Mutations in a minibinder against ribosomal protein L7Ae

The target was ribosomal protein L7Ae from Pseudobutyrivibrio.

Target sequence: MAVDKGLNMISMAMKAGRLVSGEFACEQAIKDGVGELCIVATDASDNTKKSFSNSCEFYDVKYVEYGTKESLGHAIGKEYRASIVVCDENLSLSILDKILK

Starting binder: QLEELYRRTPEVVERFREPRQEFREILREFLERLKRMREAGASPEDLRAHAARFAAFNAGSNVVLDEFRFQMRSLRRRIDEAKARQ

In silico complex, binder last:
Amino acid sequence: MAVDKGLNMISMAMKAGRLVSGEFACEQAIKDGVGELCIVATDASDNTKKSFSNSCEFYDVKYVEYGTKESLGHAIGKEYRASIVVCDENLSLSILDKILK
Amino acid sequence: QLEELYRRTPEVVERFREPRQEFREILREFLERLKRMREAGASPEDLRAHAARFAAFNAGSNVVLDEFRFQMRSLRRRIDEAKARQ
Repeated sequence: MAVDKGLNMISMAMKAGRLVSGEFACEQAIKDGVGELCIVATDASDNTKKSFSNSCEFYDVKYVEYGTKESLGHAIGKEYRASIVVCDENLSLSILDKILK
Repeated sequence: QLEELYRRTPEVVERFREPRQEFREILREFLERLKRMREAGASPEDLRAHAARFAAFNAGSNVVLDEFRFQMRSLRRRIDEAKARQ
């Protein structure tokens, strides 16, 4: 359908090596202070959303829900991903600008 | 020991919250101005000058962010070590 600029920028962040995905890697990035933006798929389980939302609040990481497990996965070259963490300040602000509009 | 390490983590987060937020706000303003300059047809020379001014700011701000990350990694490492001794 229409080009999703937020997902395109997520793809760019992955190609630049500025993004991690998967529950363990995302939690580590949040806890180590390198995570800048945590994105959880809107169709992720309530437990997954609650876990990442709580961690992000505790560690002062921006948290948003966006896309689906399928769309987030496809943006980074995977089939499905419930969560990703962007580890770059510039890319995080740019992605937020695209997904919050 | 483990209890104290968990107590110190939110203290580090809180200590760095405001300077980290200030950096993000300034970065947002820089990116927004750069976007407006491009839309108005600013010359490559003007765009480079704007980026150069931000680079000086960014270098100073990165010291604070690097210290935050160092302290968070240090706490995480000590927590992992304390758990391993349990």

Every structure and binding outcome here was predicted by computation, and none was measured.

1. With glycine in place of Arg20 and leucine in place of Phe68, the binder came out far behind the starting design in the prediction. Arg20 had formed a salt bridge with target Asp60 and a hydrogen bond to its backbone, while Phe68 had rested on target Gly33. Glycine can replace neither bond, and leucine lacks a flat ring. The variant had no reliable placement, and either loss could have been responsible.

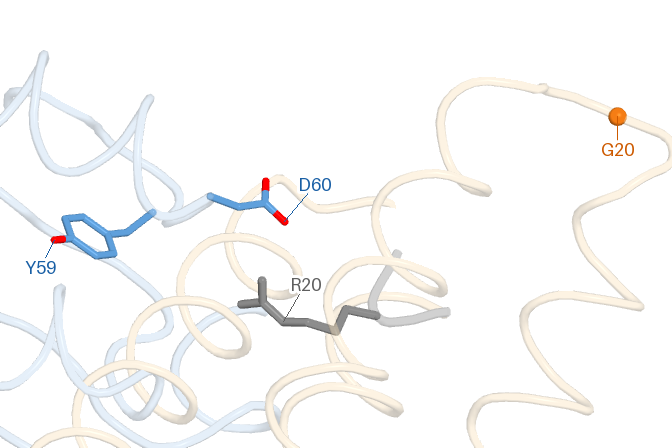
Glycine in place of Arg20 near target Tyr59 and Asp60, overlaid on the earlier pose, with the old side chain gray, the new residue orange and the target blue. The close-ups each come from a single predicted structure, whose polar contacts are dashed; a bond that most other predictions lack is treated as absent in the text.

2. The next round put glutamine in place of Pro10 and again leucine in place of Phe68. Computed binding fell sharply, and no dependable complex emerged. Pro10 had lain against target Phe58, but the recurrence of Leu68 cast suspicion on the loss of the ring over target Gly33.

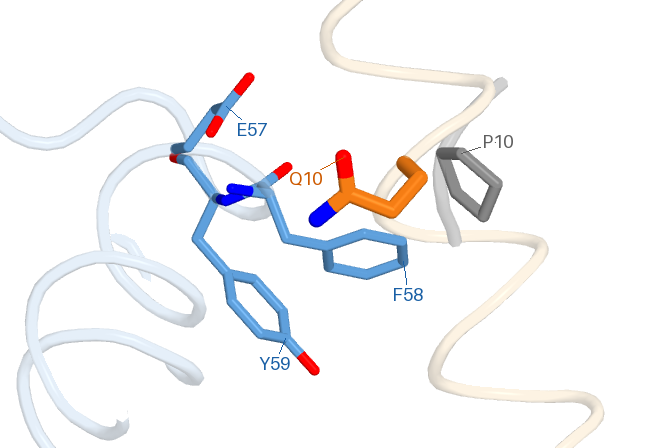
Glutamine in place of Pro10, overlaid on the earlier pose near target Glu57, Phe58 and Tyr59.

3. Glutamate in place of Thr9, with lysine in place of Arg69, left the binder far behind in the prediction, its position uncertain. Thr9 had contacted target Phe58 and Tyr59, an aromatic patch probably ill suited to a carboxylate. Arg69 had bridged target Glu36 and Glu89, touched Val34 and hydrogen-bonded to the Gly33 backbone. Lysine keeps the charge but cannot spread its hydrogen bonds as widely.

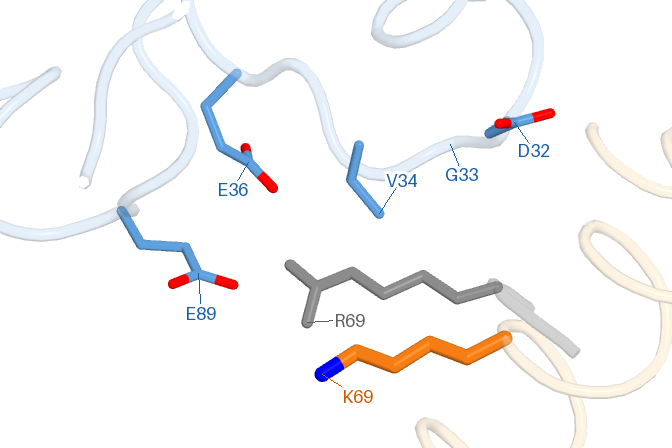
Lysine in place of Arg69, overlaid on the earlier pose near target Gly33, Val34, Glu36 and Glu89.

4. Computed binding dropped steeply with glutamine in place of Arg17 and isoleucine in place of Leu65. Arg17 had paired with target Asp60, a charge attraction that neutral glutamine cannot supply. Leu65, on the second helix, had only grazed target Glu89. No trustworthy arrangement was found, so the lost charge remained only a plausible cause.

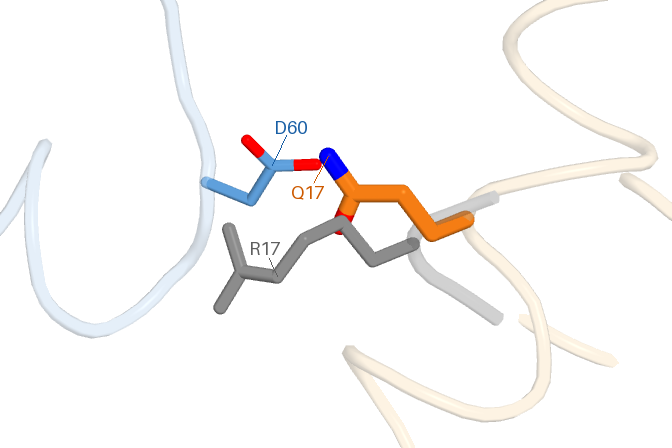
Glutamine in place of Arg17, with target Asp60.

5. Isoleucine in place of Val13 and tyrosine in place of Phe68 came out far ahead in the prediction, and this became the best design so far. Val13 had contacted target Tyr59 alone, whereas the larger isoleucine also reached Phe58. Tyr68 kept a ring against target Gly33, and binder Arg76 gained contact with target Gln28. Fuller coverage of the aromatic patch may have helped, although neither mutation was tested alone.

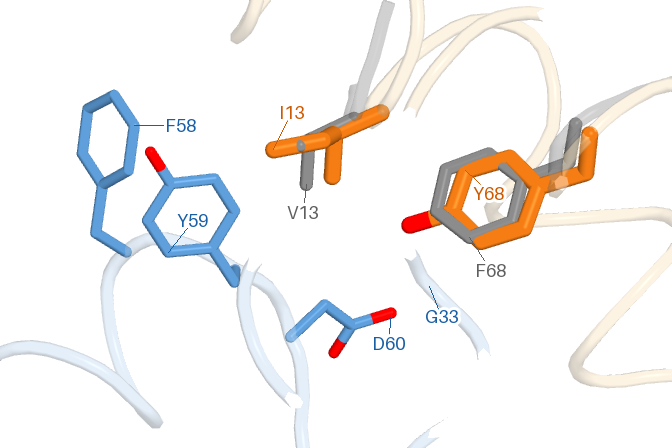
Isoleucine in place of Val13 and tyrosine in place of Phe68, with target Gly33, Phe58, Tyr59 and Asp60.

6. A variant with tyrosine in place of Arg17 and methionine in place of Leu65 fell far behind the best design so far in the prediction. Arg17 had held its salt bridge to target Asp60, and Leu65 had lain against target Glu89. As in round 4, a convincing complex disappeared when position 17 lost its charge, but both variants also altered Leu65.

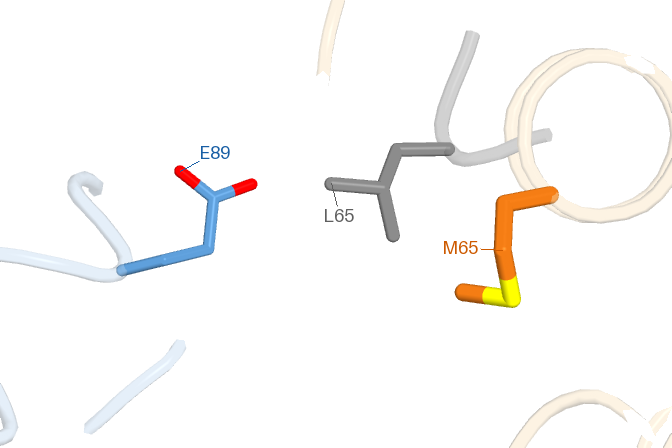
Methionine in place of Leu65, overlaid on the earlier pose beside target Glu89.

7. Lysine in place of Arg17 and arginine in place of Lys35 left computed binding about level, and neither was kept. Lys17 only brushed target Asp60, while Arg35 lost the salt bridge that Lys35 had made with target Asp97. Binder Arg28 also left target Leu93, and binder Lys83 approached the like-charged target Lys31. Neither salt bridge seemed essential, though a positive charge near Asp60 might still have mattered.

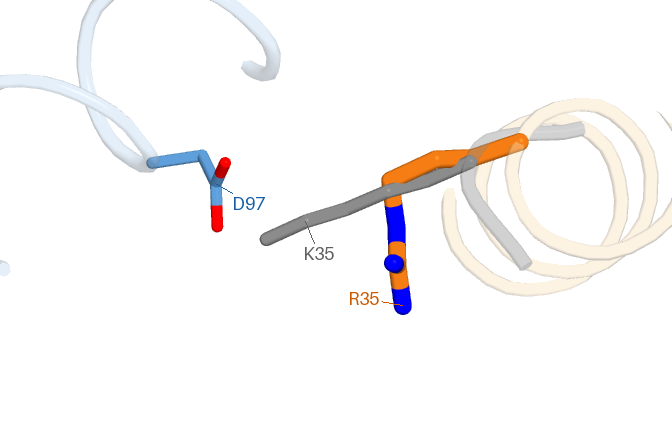
Arginine in place of Lys35, with target Asp97.

8. This round placed valine in place of Thr9, alanine in place of Ile13 and glutamine in place of Tyr68. Computed binding went down heavily, with no settled position for the binder. Thr9 had touched target Phe58, Ile13 both Phe58 and Tyr59, and Tyr68 target Gly33. Shrinking residue 13 while removing the ring at 68 probably stripped away too much close packing.

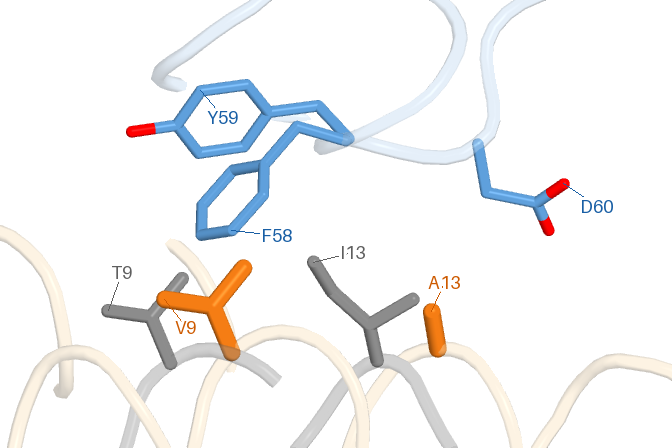
Alanine in place of Ile13 and valine in place of Thr9, with target Phe58, Tyr59 and Asp60.

9. With lysine in place of Pro10 and alanine in place of Arg85, computed binding went up, and both mutations were carried forward. Residue 10 skimmed target Phe58 before and after, and residue 85 made no lasting contact. Elsewhere, binder Tyr6 settled against Phe58 and binder Leu27 against target Asn90, though binder Lys83 neared target Lys31. Removing a proline may have regularized the first helix, but the mutated residues' own contacts did not explain the gain.

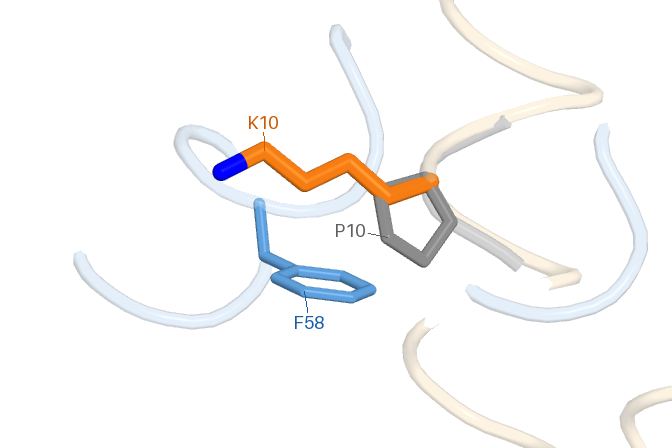
Lysine in place of Pro10, with target Phe58.

10. Alanine in place of Arg28, glutamine in place of Asn62 and isoleucine in place of Val63 came out ahead in the prediction, becoming the best design so far. Ala28 retained little of the arginine's contact with target Leu93, Gln62 just reached target Glu89, and residue 63 stayed out of contact. Binder Arg76 gained a hydrogen bond to target Gln28, while binder Arg24 and Arg69 lost their bridges to target Glu36 and binder Leu27 left target Asn90. These mixed changes offered no clear explanation.

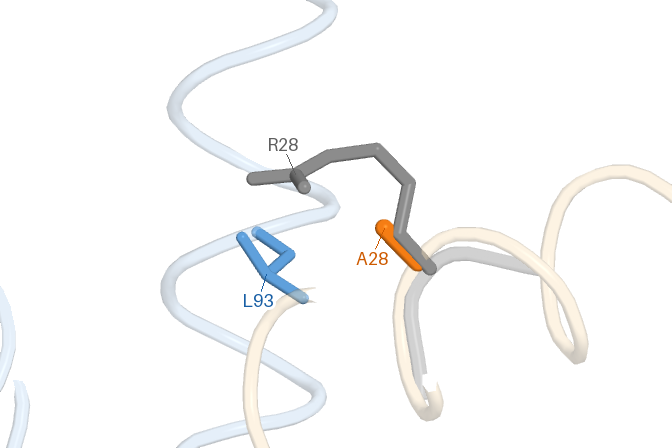
Alanine in place of Arg28, with target Leu93.

11. Computed binding was essentially unchanged by alanine in place of Gly60 and glutamate in place of Arg77, which were not retained. Neither binder position made steady contact before or after. Binder Arg24 recovered its bridge to target Glu36, and binder Lys35 moved away from target Lys101, but these apparently favorable shifts brought no net benefit.

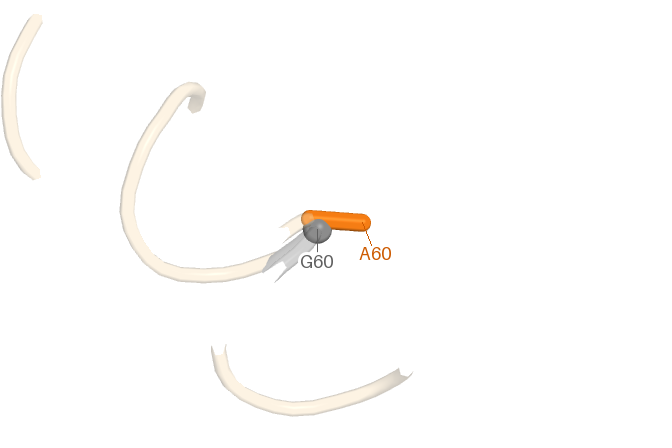
Alanine in place of Gly60, with no target residue near enough to be drawn.

12. Tryptophan in place of Leu27, together with lysine in place of Met72, sent computed binding far down and left the placement unresolved. Leu27 had fitted against target Glu89 and Leu93, where a bulky indole may have lacked room. Met72 had contacted target Asp32 and Tyr59. Lysine could complement the aspartate but was probably a poorer partner for the ring.

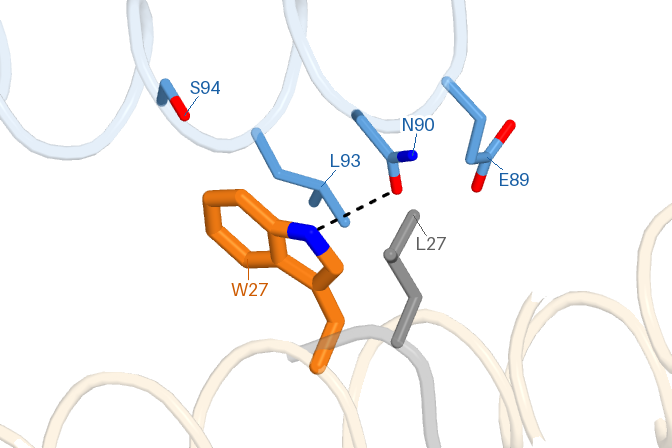
Tryptophan in place of Leu27, with target Glu89, Asn90, Leu93 and Ser94.

13. The binder came out far behind in the prediction with isoleucine in place of Leu27 and glycine in place of Tyr68. It had no reliable bound position. Isoleucine branches closer to the backbone, which may have disturbed the fit against target Glu89 and Leu93. Glycine removed the side chain covering target Gly33 and could also have loosened the second helix.

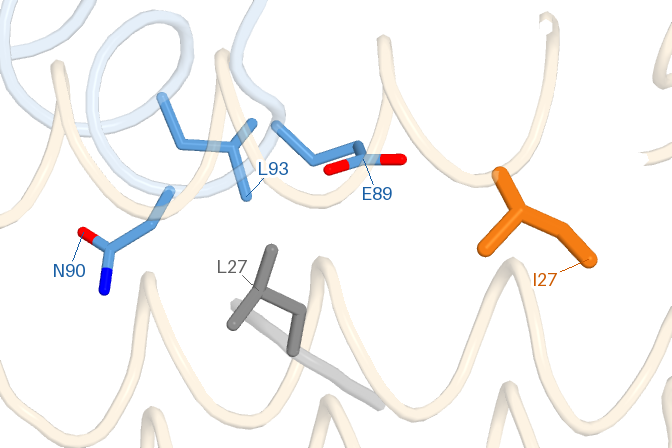
Isoleucine in place of Leu27, overlaid on the earlier pose near target Glu89, Asn90 and Leu93.

14. Isoleucine in place of Thr9, threonine in place of Tyr68 and lysine in place of Arg73 produced a large fall in computed binding. Ile9 preserved contact with target Phe58 and Tyr59, but Thr68 no longer held against target Gly33, and Lys73 touched target Asp32 without the former salt bridge. Binder Ile13 lost Phe58, and binder Arg76 lost its hydrogen bond to target Gln28. New bridges from binder Arg20, Arg24 and Arg69 to target Glu36 did not compensate, suggesting that added charge pairs were a poor substitute for fit.

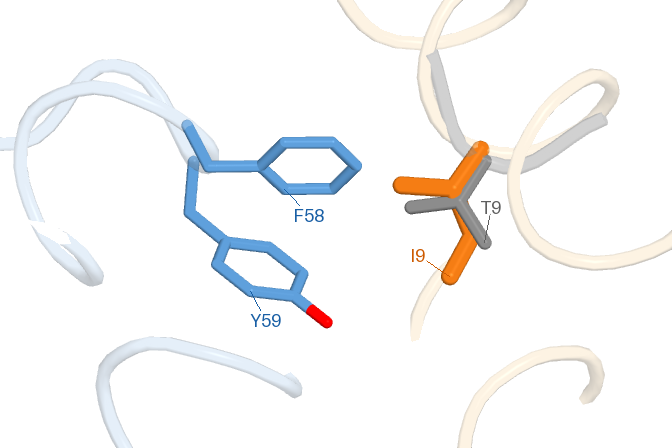
Isoleucine in place of Thr9, with target Phe58 and Tyr59.

15. Methionine in place of Phe23 and tyrosine in place of Arg69 finished far behind in the prediction. Met23 scarcely reached target Glu89, on which the phenylalanine had rested. Tyr69 contacted target Gly33 and Val34 but could not maintain the salt bridge to Glu89. Both mutations thus weakened contact with the same glutamate. The first helix also lost Arg20's hydrogen bond to the target Asp60 backbone and some packing on target Asn90 and Leu93.

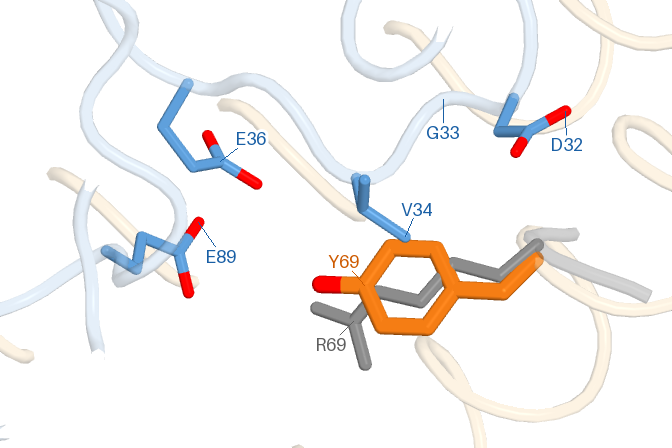
Tyrosine in place of Arg69, with target Gly33, Val34, Glu36 and Glu89.

16. Computed binding fell a long way with proline in place of Ile13, alanine in place of Leu65 and phenylalanine in place of Arg69. Proline probably distorted the helix where Ile13 had covered target Phe58 and Tyr59. Phenylalanine removed the charge paired with target Glu89, which Leu65 had only brushed. No credible complex remained to distinguish these effects.

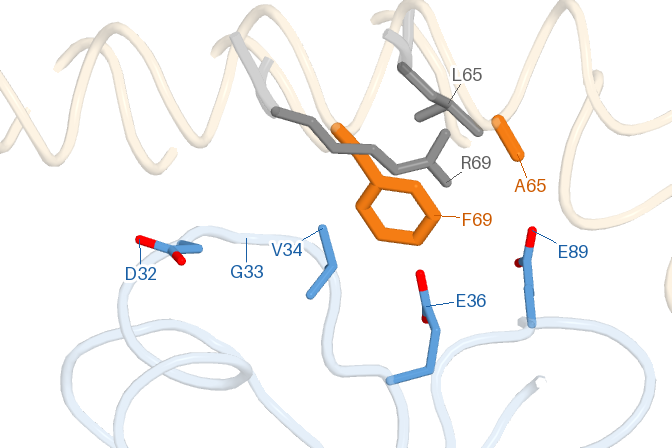
Phenylalanine in place of Arg69 and alanine in place of Leu65, with target Gly33, Val34, Glu36 and Glu89.

17. Another round combined lysine in place of Arg17, asparagine in place of Arg20 and glutamate in place of Ala28. It came out far behind in the prediction, without a definite placement. Lys17 had been tolerated in round 7, which directed suspicion to the other mutations. Short, neutral asparagine was unlikely to reproduce Arg20's hold on the side chain and backbone of target Asp60, and Glu28 introduced a charge near hydrophobic target Leu93.

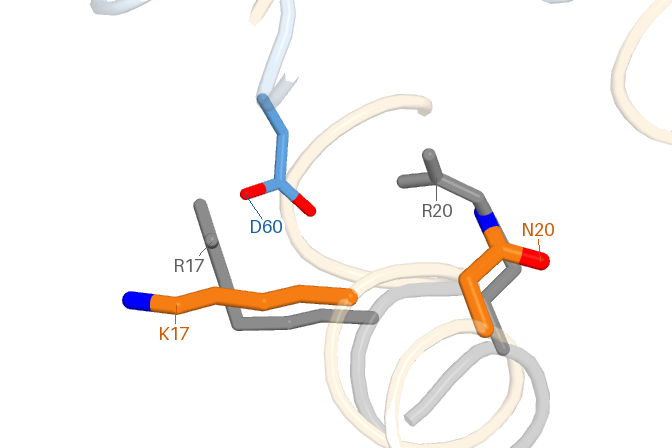
Asparagine in place of Arg20 and lysine in place of Arg17, overlaid on the earlier pose beside target Asp60.

18. Glutamine in place of Arg20, phenylalanine in place of Arg24 and aspartate in place of Leu31 lowered computed binding greatly. Arg20 had gripped target Asp60, Arg24 had lightly touched target Glu36, Asp60 and Leu93, and Leu31 had lain against target Asn90 and Leu93. Removing positive charges near acids while putting a carboxylate into a nonpolar contact could account for the absence of a dependable complex.

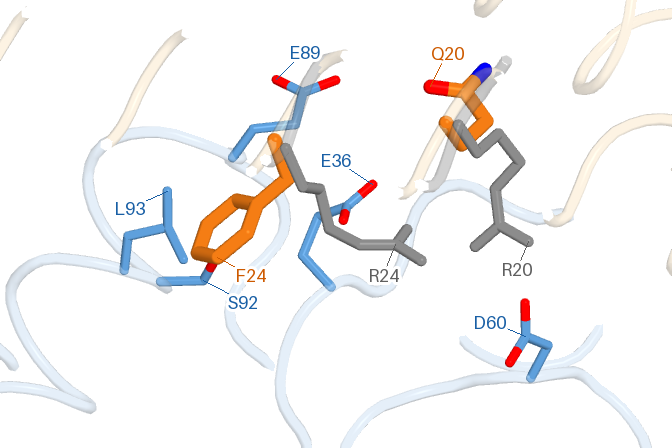
Phenylalanine in place of Arg24 and glutamine in place of Arg20, overlaid on the earlier pose near target Glu36, Asp60, Glu89 and Leu93.

19. With isoleucine in place of Leu27 and lysine in place of Met72, the binder came out far behind in the prediction. Ile27 kept target Leu93 but exchanged Glu89 for Asn90, while Lys72 kept target Asp32 and lost Tyr59. Binder Phe23 and Leu31 also lost their packing. Despite new contacts from binder Phe54 and Arg69, the fit had probably suffered, consistent with rounds 12 and 13.

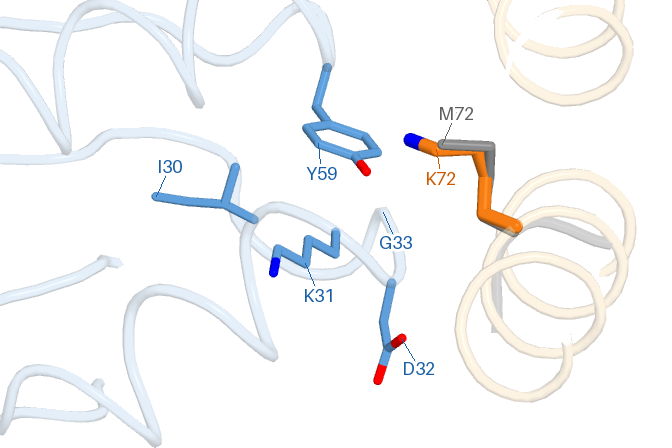
Lysine in place of Met72, with target Lys31, Asp32, Gly33 and Tyr59.

The best design overall was that of round 10, which also carried the mutations of rounds 5 and 9. It came out far ahead of the starting binder in the prediction, with a confidently modelled interface.

Final binder: QLEELYRRTKEVIERFREPRQEFREILAEFLERLKRMREAGASPEDLRAHAARFAAFNAGSQIVLDEYRFQMRSLRRRIDEAKAAQ

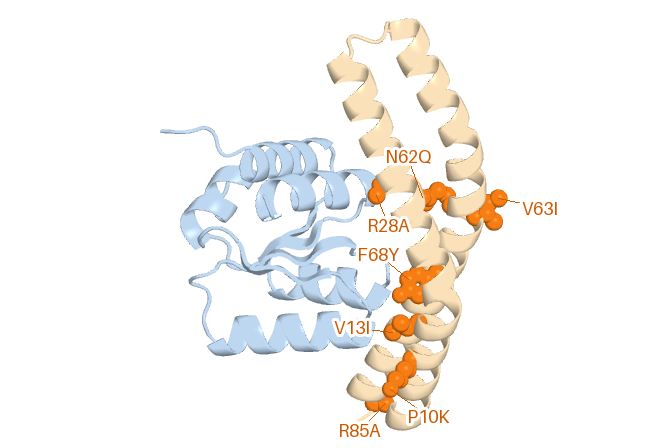
The final complex, with the target pale blue, the binder pale orange and the side chains that differ from the start shown as orange spheres.

Because mutations always came in groups, the preferences at single positions remain inferences. The predictions favored close packing on target Phe58 and Tyr59, supplied by binder Tyr6, Thr9, Lys10, Ile13 and Met72, with an ample branched side chain at 13. Over target Gly33 they favored an aromatic ring at binder position 68, tyrosine in the best design. The target surface around Glu89, Asn90 and Leu93 was best served by binder Phe23, Leu27 and Leu31.

Around this packing, the predictions favored positive side chains facing the target's acids: binder Arg20 and either arginine or lysine at 17 for Asp60, Arg69 for Glu89, and Arg73 and Arg76 for Asp32, with Arg76 also bonding to target Gln28. Extra bridges to target Glu36 brought no evident advantage. The changes to avoid, by these predictions, were losing the ring at 68, replacing Arg20 or Arg69, reshaping Leu27, putting alanine or proline at 13, and introducing charge at the packing positions 9, 31 and 72.